Designing a minibinder against RNA 2',3'-cyclic phosphodiesterase

The target is RNA 2',3'-cyclic phosphodiesterase from Ignavibacteria bacterium.

Target sequence: MKLRLFFAINFDQEVKKKLFEISASLQKFNEPVKYESIDKLHITLLFLGSVEESLIPELNQHALEISKSFLETEITFERLGVFKNFKQPRVIWIGTQDNPELRNLSIELKNMVNQSGIITDEKEFKPHITLGRVKGNLSTKFVDFLKSYSFEPFTAKVKSFELMESKLESSGSKYFVKHSFPFKRLEQNL

Starting binder sequence: MKFKEAVEKFKDKEARDFFREAKELYKKGKINADALFDLIAGYHEEHPKYSNKLYFDLVFAIDN

Computed backbone of the complex, before any changes:
């Protein structure tokens, strides 16, 4: 049985609520955009595509070993952006400050899954939270709003990464946590 | 443009088969238009080599 899998950073409800407030301000424009529900807000580390379920134990074993070599970290959300660009908008997202640890994690996960026989696309790691996906032409007013949008930067603690399943249901995709891989904690002198 | 015609513009057979299967689920009432859109958008994001034009050709053809 094949499952659609990806590795991701998920967030607690408090962080997701702050991200969703930004999305809600965009939704008021009633533009042709399909916005993600609050439960689906995440940062993708690596898409795996369709994977045989029988590979999951091996993926989990290697992902757990990788997680032990990374420390807990923080990310800072700081800007609103658009892929491909504001002239050809497809995805509206929230970006982060650079985090070399997450970039290195993405690379190690890619190498591991490739060694397990899973082919992944060549893609530069650009950490972001997808807020919505464009379905048609956006008004000039809305594009100008996106270009000028700003918010007070805020941080989120990153203590683990997850193997996620995307299940297609009759009315849309839903995400399920298959496994969680905690990062190494900093030892403290108590 | 018909959805079938938009699918034929994709060079890779794997992409064309993915979209054909997704459209069949839609035609059979197994999924709705929002779910078909999620499949199209997700596939395009996983395969960024495909242009925005190919993406929008499919999206505009969901009901065709």
């Amino acid at each position: 049985m094949k499952l659609r899998l990806f590795f991701a950073i998920n967030f607690d409800q408090e962080v997701k609520k702050k991200l969703f407030e930004i999305s809600a301000s965009l939704q008021k424009f009633n533009e042709p955009v399909k916005y993600e529900s609050i439960d689906k807000l995440h940062i993708t580390l690596l898409f795996l595509g369709s994977v045989e379920e029988s590979l999951i134990p091996e993926l989990n074993q290697h992902a757990l070993e990788i997680s032990k070599s990374f420390l807990e970290t923080e990310i800072t959300f700081e800007r609103l952006g658009v892929f491909k660009n504001f002239k050809q908008p497809r995805v509206i997202w929230i970006g982060t400050q650079d985090n070399p640890e997450l970039r290195n994690l993405s690379i190690e996960l890619k190498n591991m899954v490739n060694q397990s026989g899973i082919i992944t696309d060549e893609k530069e790691f650009k950490p972001h939270i997808t807020l919505g996906r464009v379905k048609g032409n956006l008004s000039t007013k809305f594009v100008d709003f996106l270009k000028s949008y700003s918010f007070e930067p805020f941080t989120a603690k990153v203590k683990s990464f997850e193997l996620m399943e995307s299940k297609l249901e009759s009315s849309g995709s839903k995400y399920f946590v298959k496994h969680s891989f905690p990062f190494k904690r900093l030892e403290q002198n108590l | 443009m018909k959805f079938k015609e938009a699918v034929e513009k994709f060079k890779d057979k794997e992409a064309r088969d993915f979209f054909r299967e997704a459209k069949e689920l839609y035609k059979k009432g197994k999924i709705n238009a929002d779910a078909l859109f999620d499949l199209i958008a997700g596939y395009h994001e996983e395969h960024p080599k495909y242009s925005n034009k190919l993406y929008f050709d499919l999206v505009f053809a969901i009901d065709n």

All structures here are computed, and every statement about binding is inferred from them rather than measured.

1. What does I31Q, in a binder loop, do to the starting design? The variant is predicted to bind much more weakly than its parent, meaning the best design so far. I31 rests against the target's L168 and S170, whereas with glutamine the binder finds no reliable placement. A polar amide is probably a poor substitute for a branched hydrocarbon beside a leucine.

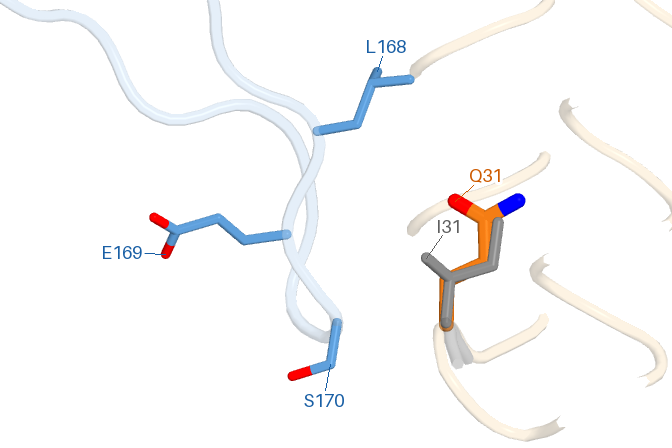
I31Q beside target L168, E169 and S170, with the old side chain gray, the new one orange and target residues blue. These views use one predicted model apiece and draw its polar contacts as dashes; the description keeps to bonds found in a majority of the models.

2. How does E46K, in the binder's third helix, fare? It is a far poorer predicted binder. E46 forms a salt bridge with the target's R4 and lies against its F47, and the lysine variant cannot be docked with confidence. Reversing the charge likely turns attraction to the arginine into repulsion.

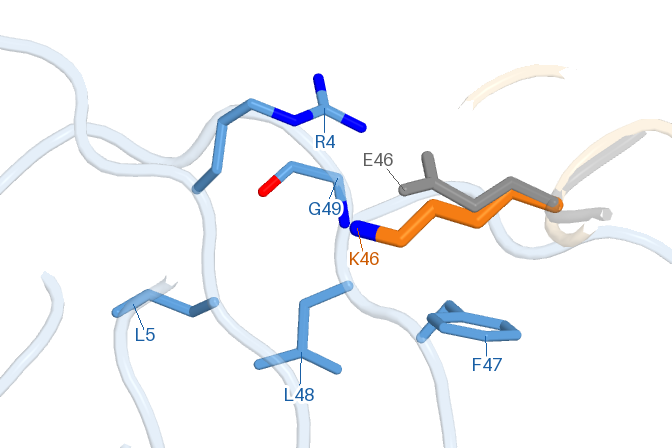
E46K overlaid on the parent's pose, near target R4, F47 and G49.

3. What follows from the loop mutation N32P? Predicted binding becomes much weaker. The backbone of N32 hydrogen bonds to the backbone of target S170, and the residue also touches target S171. With proline, no dependable complex emerges. Proline lacks an amide hydrogen and restricts the chain's shape, either of which could upset this pairing.

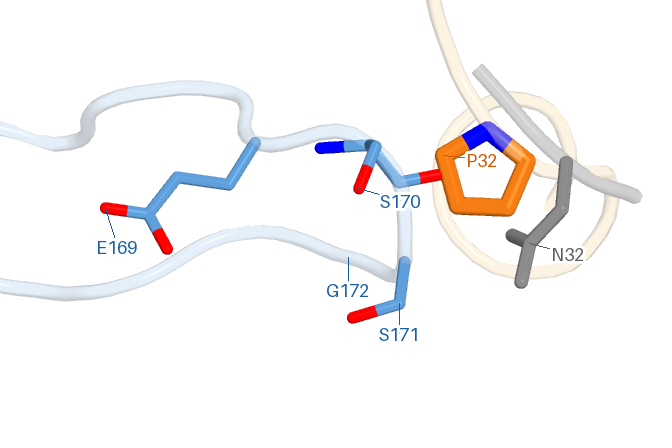
N32P overlaid on the parent's pose, near target E169, S170, S171 and G172.

4. What about N32A at the same position? This variant is also predicted to bind far more weakly, and its placement is uncertain. Alanine can make ordinary backbone hydrogen bonds, so proline's peculiarities cannot explain both results. The asparagine side chain itself seems to matter, perhaps by fitting against target S171 or by shaping the binder loop that meets S170.

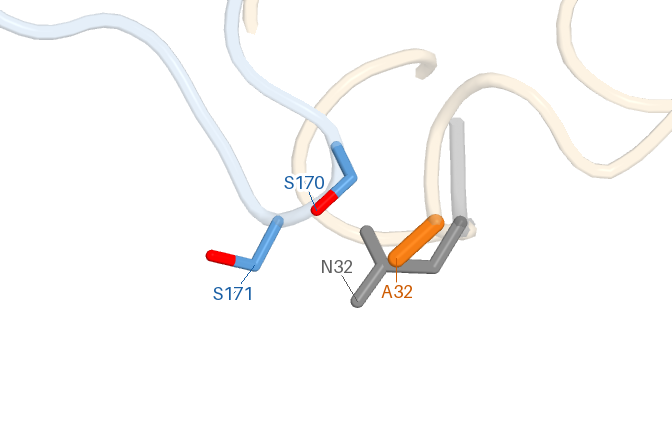
N32A overlaid on the parent's pose, beside target S170 and S171.

5. How does F37E, in the third helix, compare with the parent? It makes a much poorer predicted binder. The F37 ring lies against the target's K34, R133 and K135, while the glutamate variant has no well-defined bound position. An acid might look suited to these basic neighbors, but lysine and arginine also have long hydrocarbon stems, and the ring probably supplies a surface for them to rest on.

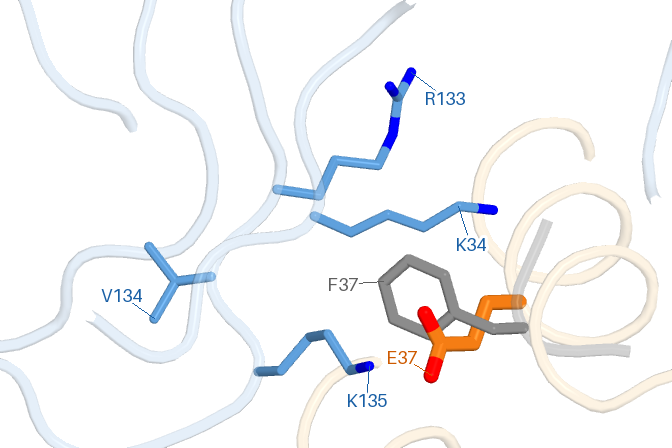
F37E among target K34, R133, V134 and K135.

6. What is the effect of Y55M, in the fourth helix? The design is predicted to bind more weakly. Y55 leans on target R90 and hydrogen bonds to the backbone of target V134, but methionine, with neither ring nor hydroxyl, keeps no lasting contact. Binder F56 picks up target G136, while binder H44 lets go of R90 and the backbone of binder D34 loses its bond to target K34. Tyrosine appears useful for combining a flat face with a polar tip.

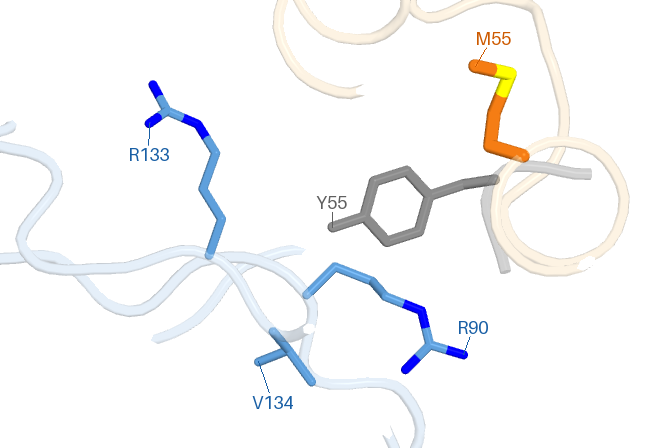
Y55M near target R90, R133 and V134.

7. What happens with F18Y, in the second helix? The variant is predicted to bind more tightly. F18 only grazes the target's R4, whereas tyrosine both packs against it and hydrogen bonds to it. The added hydroxyl plausibly spans the gap to the arginine's charged end. Binder N52 also gains a hydrogen bond to target R90. The F18Y design becomes the parent.

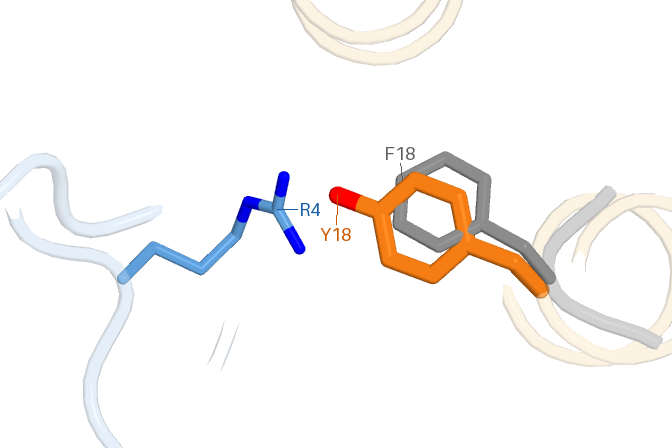
F18Y beside target R4.

8. How does the new parent respond to F60Y, in the fourth helix? Predicted binding is about the same. Either ring sits against target G136, and the hydroxyl finds no hydrogen-bonding partner on the target. Binder F56 adds a contact with target K135, with no evident benefit, and the parent keeps F60.

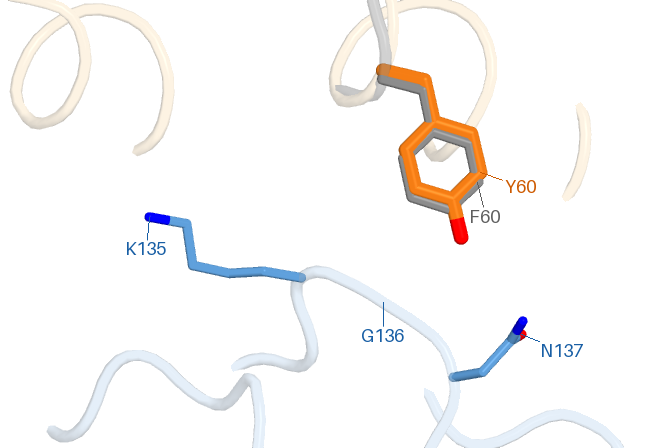
F60Y near target K135, G136 and N137.

9. Where does D38F, in the third helix, leave the design? It is predicted to bind far more weakly. D38 makes a salt bridge with target K34 and a hydrogen bond to the backbone of target S173. Phenylalanine can do neither, and the variant settles into no convincing pose. This spot seems to call for a compact, negatively charged hydrogen-bond acceptor.

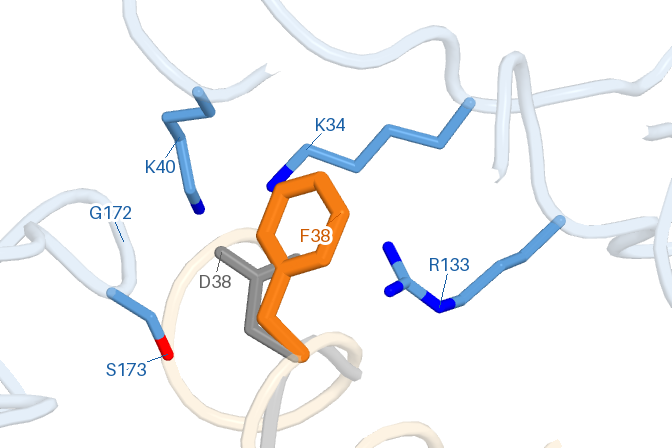
D38F overlaid on the parent's pose, near target K34, K40, R133 and S173.

10. What comes of F10Y, in a binder loop? The result is a better predicted binder. Neither residue makes a steady contact with the target, so local contacts do not explain the gain. Elsewhere, the backbones of binder P48 and Y50 gain hydrogen bonds to target K84, while binder D34 stops packing on target K34 and binder H44 leaves target R90. The mutation may subtly alter the binder's shape or seating. F10Y/F18Y is now the parent.

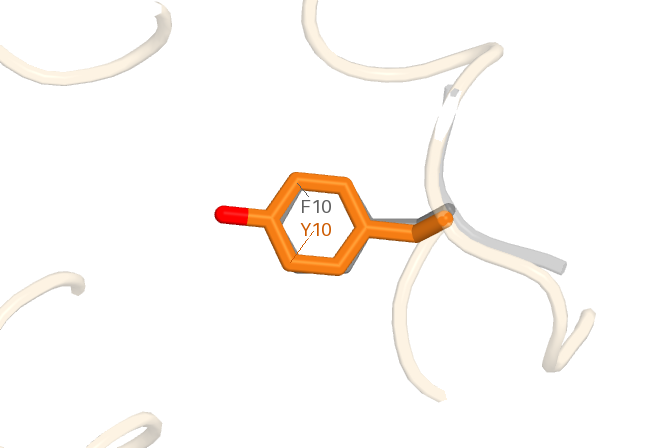
F10Y, with no target residue close enough to be drawn.

11. How does A35T, in the third helix, turn out? Predicted binding is weaker. A35 touches target S171, while threonine reaches target L168 and G172 and hydrogen bonds to the backbones of S170 and G172. At the same time, packing is lost between binder I31 and target S170, binder N32 and target S171, and binder Y18 and target R4. The larger side chain may win its own contacts by displacing those of its neighbors.

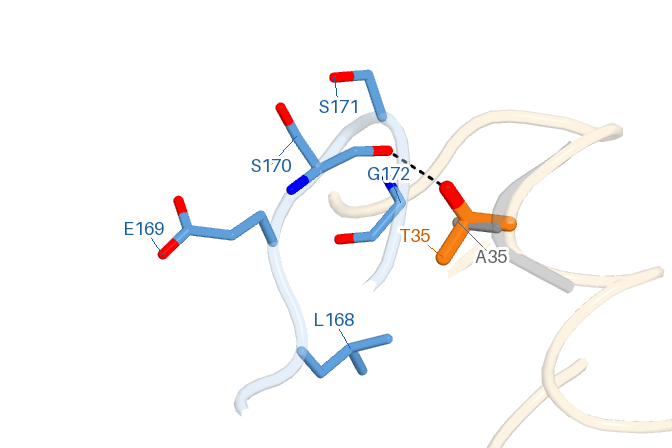
A35T beside the target stretch from L168 to G172.

12. And what does A35D do there? It too gives a poorer predicted binder. Aspartate touches target L168 in place of S171. Binder I31 again loses target S170, and binder N32 loses both its backbone bond to S170 and its contact with S171. Since the neutral and the charged replacement both disturb the same binder loop, the likely lesson is that this position has little room for a larger, polar side chain.

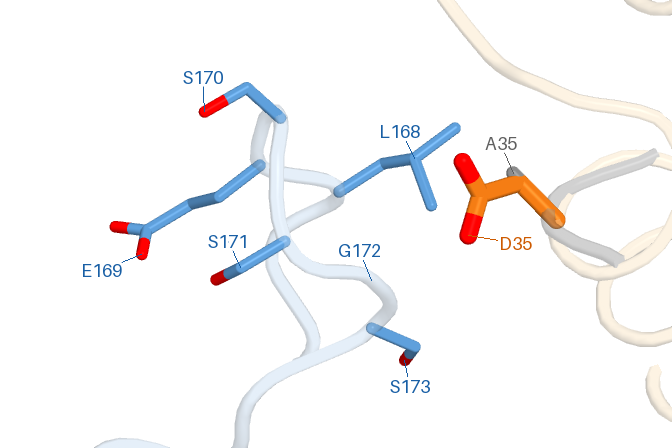
A35D beside the target stretch from L168 to S173.

13. What does D38K bring? The variant is predicted to bind much more weakly. In this parent, D38 pairs with target K34 and hydrogen bonds to both the side chain and backbone of target S173. Lysine gives up these interactions and brings a positive charge close to target K40. Binder D34 forms a salt bridge with K34 instead, which apparently cannot compensate. As in step 9, the loss of the carboxylate is the probable cause.

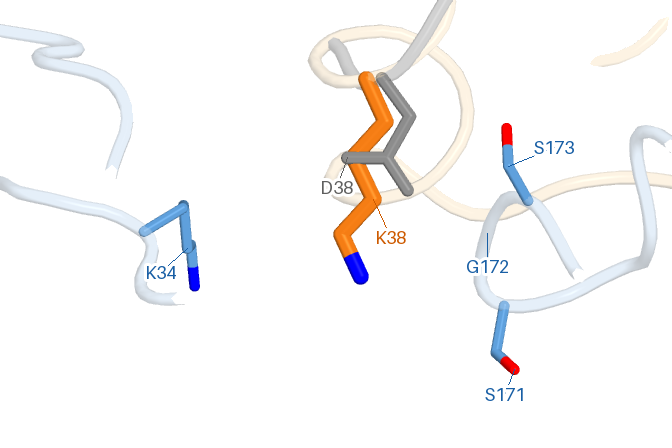
D38K near target K34, S171, G172 and S173.

14. What does F60Y do now that the parent carries F10Y/F18Y? Once more, predicted binding is essentially unchanged. The ring still rests on target G136, although binder P48 and N52 lose contacts with target K84. The hydroxyl seems tolerated but unhelpful in both backgrounds, and F60 stays.

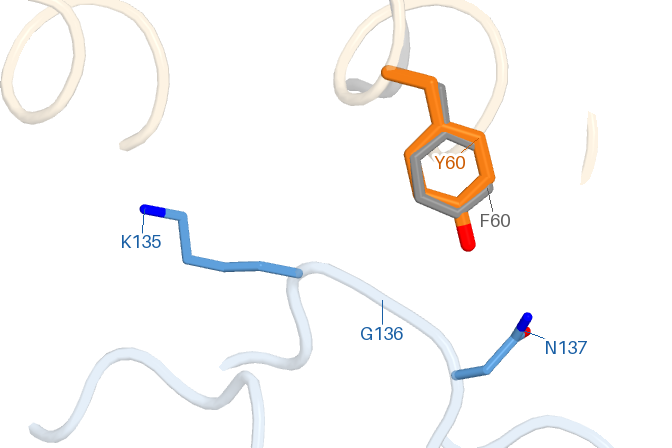
F60Y in the F10Y/F18Y background, near target K135, G136 and N137.

15. How does F37M fare? It is a far poorer predicted binder. Methionine touches the same target residues as phenylalanine, K34, R133 and K135. Binder D34 and F56 gain packing on target K34 and R90, respectively, but the D34 salt bridge to K135 disappears, along with Y18's packing on target R4 and P48's bond to target K84. A flexible chain may not hold the binder in position as a rigid ring does, so being hydrophobic appears insufficient.

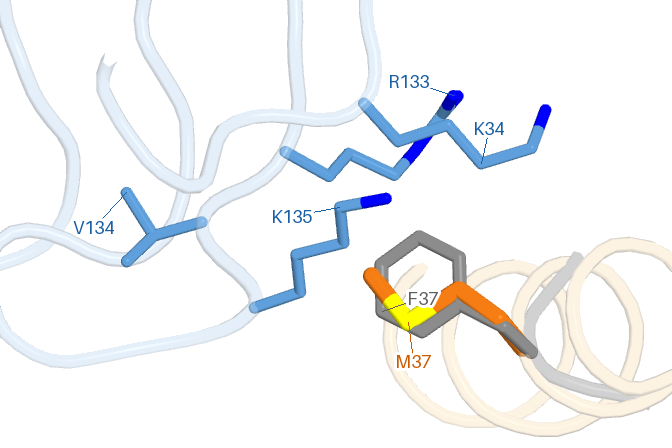
F37M among target K34, R133, V134 and K135.

16. What is the outcome of the loop mutation H47Y? The variant is predicted to bind about as well as the parent. H47 touches and hydrogen bonds to target D121, while tyrosine merely brushes the target's R4, G49 and D121. The backbone of binder E45 gains a bond to target K123, which may offset the loss. The histidine's bond looks dispensable, but with no improvement H47 is retained.

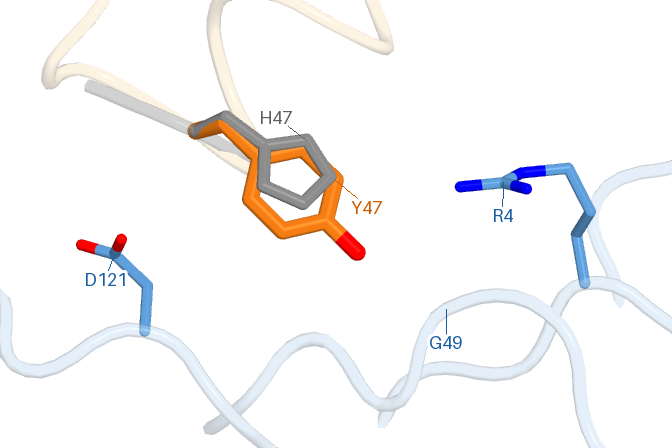
H47Y near target R4, G49 and D121.

17. What about P48D, next along that loop? Predicted binding hardly moves. P48 bonds to target K84 through its backbone, whereas aspartate only skims the target's K84, R90, D121 and K123, forming no salt bridge. The backbones of binder E45 and Y50 gain bonds to K123 and R90, respectively, while binder N52 loses packing on K84 and R90. These changes seem to cancel, and the parent keeps P48.

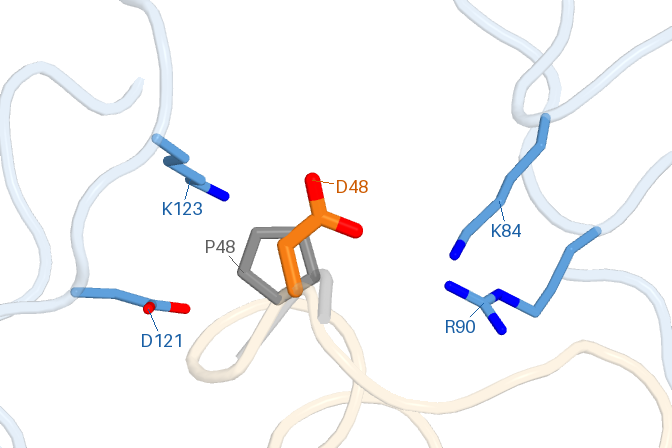
P48D near target K84, R90, D121 and K123.

18. What does F37Y do? The design is predicted to bind far more weakly. Tyrosine keeps the packing on target K34, R133 and K135 and adds hydrogen bonds to the backbones of R133 and V134. Binder D34 and P48 also gain contacts with target K34 and D121, respectively. However, Y18 no longer packs on target R4, and P48 and Y50 lose their bonds to target K84. Making room for the hydroxyl may shift the binder, though the contacts do not fully explain so large a drop. Together with steps 5 and 15, this suggests a site closely matched to phenylalanine.

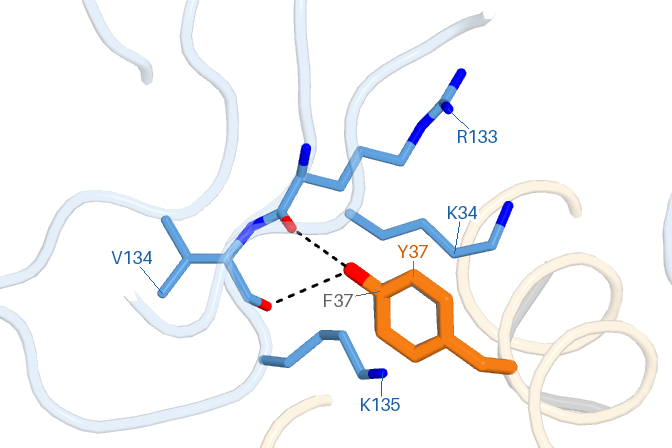
F37Y among target K34, R133, V134 and K135.

The best design overall is F10Y/F18Y. It is predicted to bind much more tightly than the starting design, and its interface is modelled with confidence.

Final binder sequence: MKFKEAVEKYKDKEARDYFREAKELYKKGKINADALFDLIAGYHEEHPKYSNKLYFDLVFAIDN

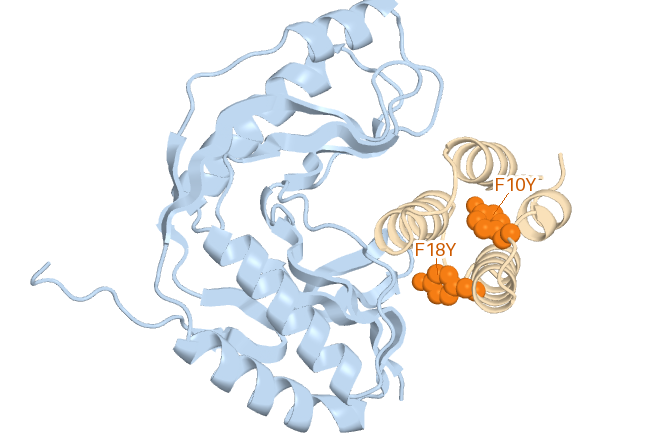
The whole final complex, with the target pale blue, the binder pale orange and the side chains that differ from the start shown as orange spheres.

Against this largely basic surface, the predictions favor acids where they make direct salt bridges: binder D38 with target K34, and binder E46 with target R4. They also favor particular rings against the target's basic side chains. Binder position 37 prefers phenylalanine among K34, R133 and K135, while tyrosines at 18 and 55 combine packing with hydrogen bonding, the first at R4 and the second at R90 and V134. Tyrosine is also favored at binder position 10, apparently through an indirect effect.

Along the target's L168 to S171, the predictions favor a hydrophobic I31, an asparagine at 32 and a small alanine at 35. Binder positions 47, 48 and 60 accept the substitutions tried without gaining from them. The changes to avoid are replacing D38 or E46 with lysine, putting a ring at 38, altering F37, N32 or Y55, making position 31 polar and crowding position 35. Added hydrogen bonds do not ensure tighter predicted binding, especially when contacts elsewhere are lost in the exchange.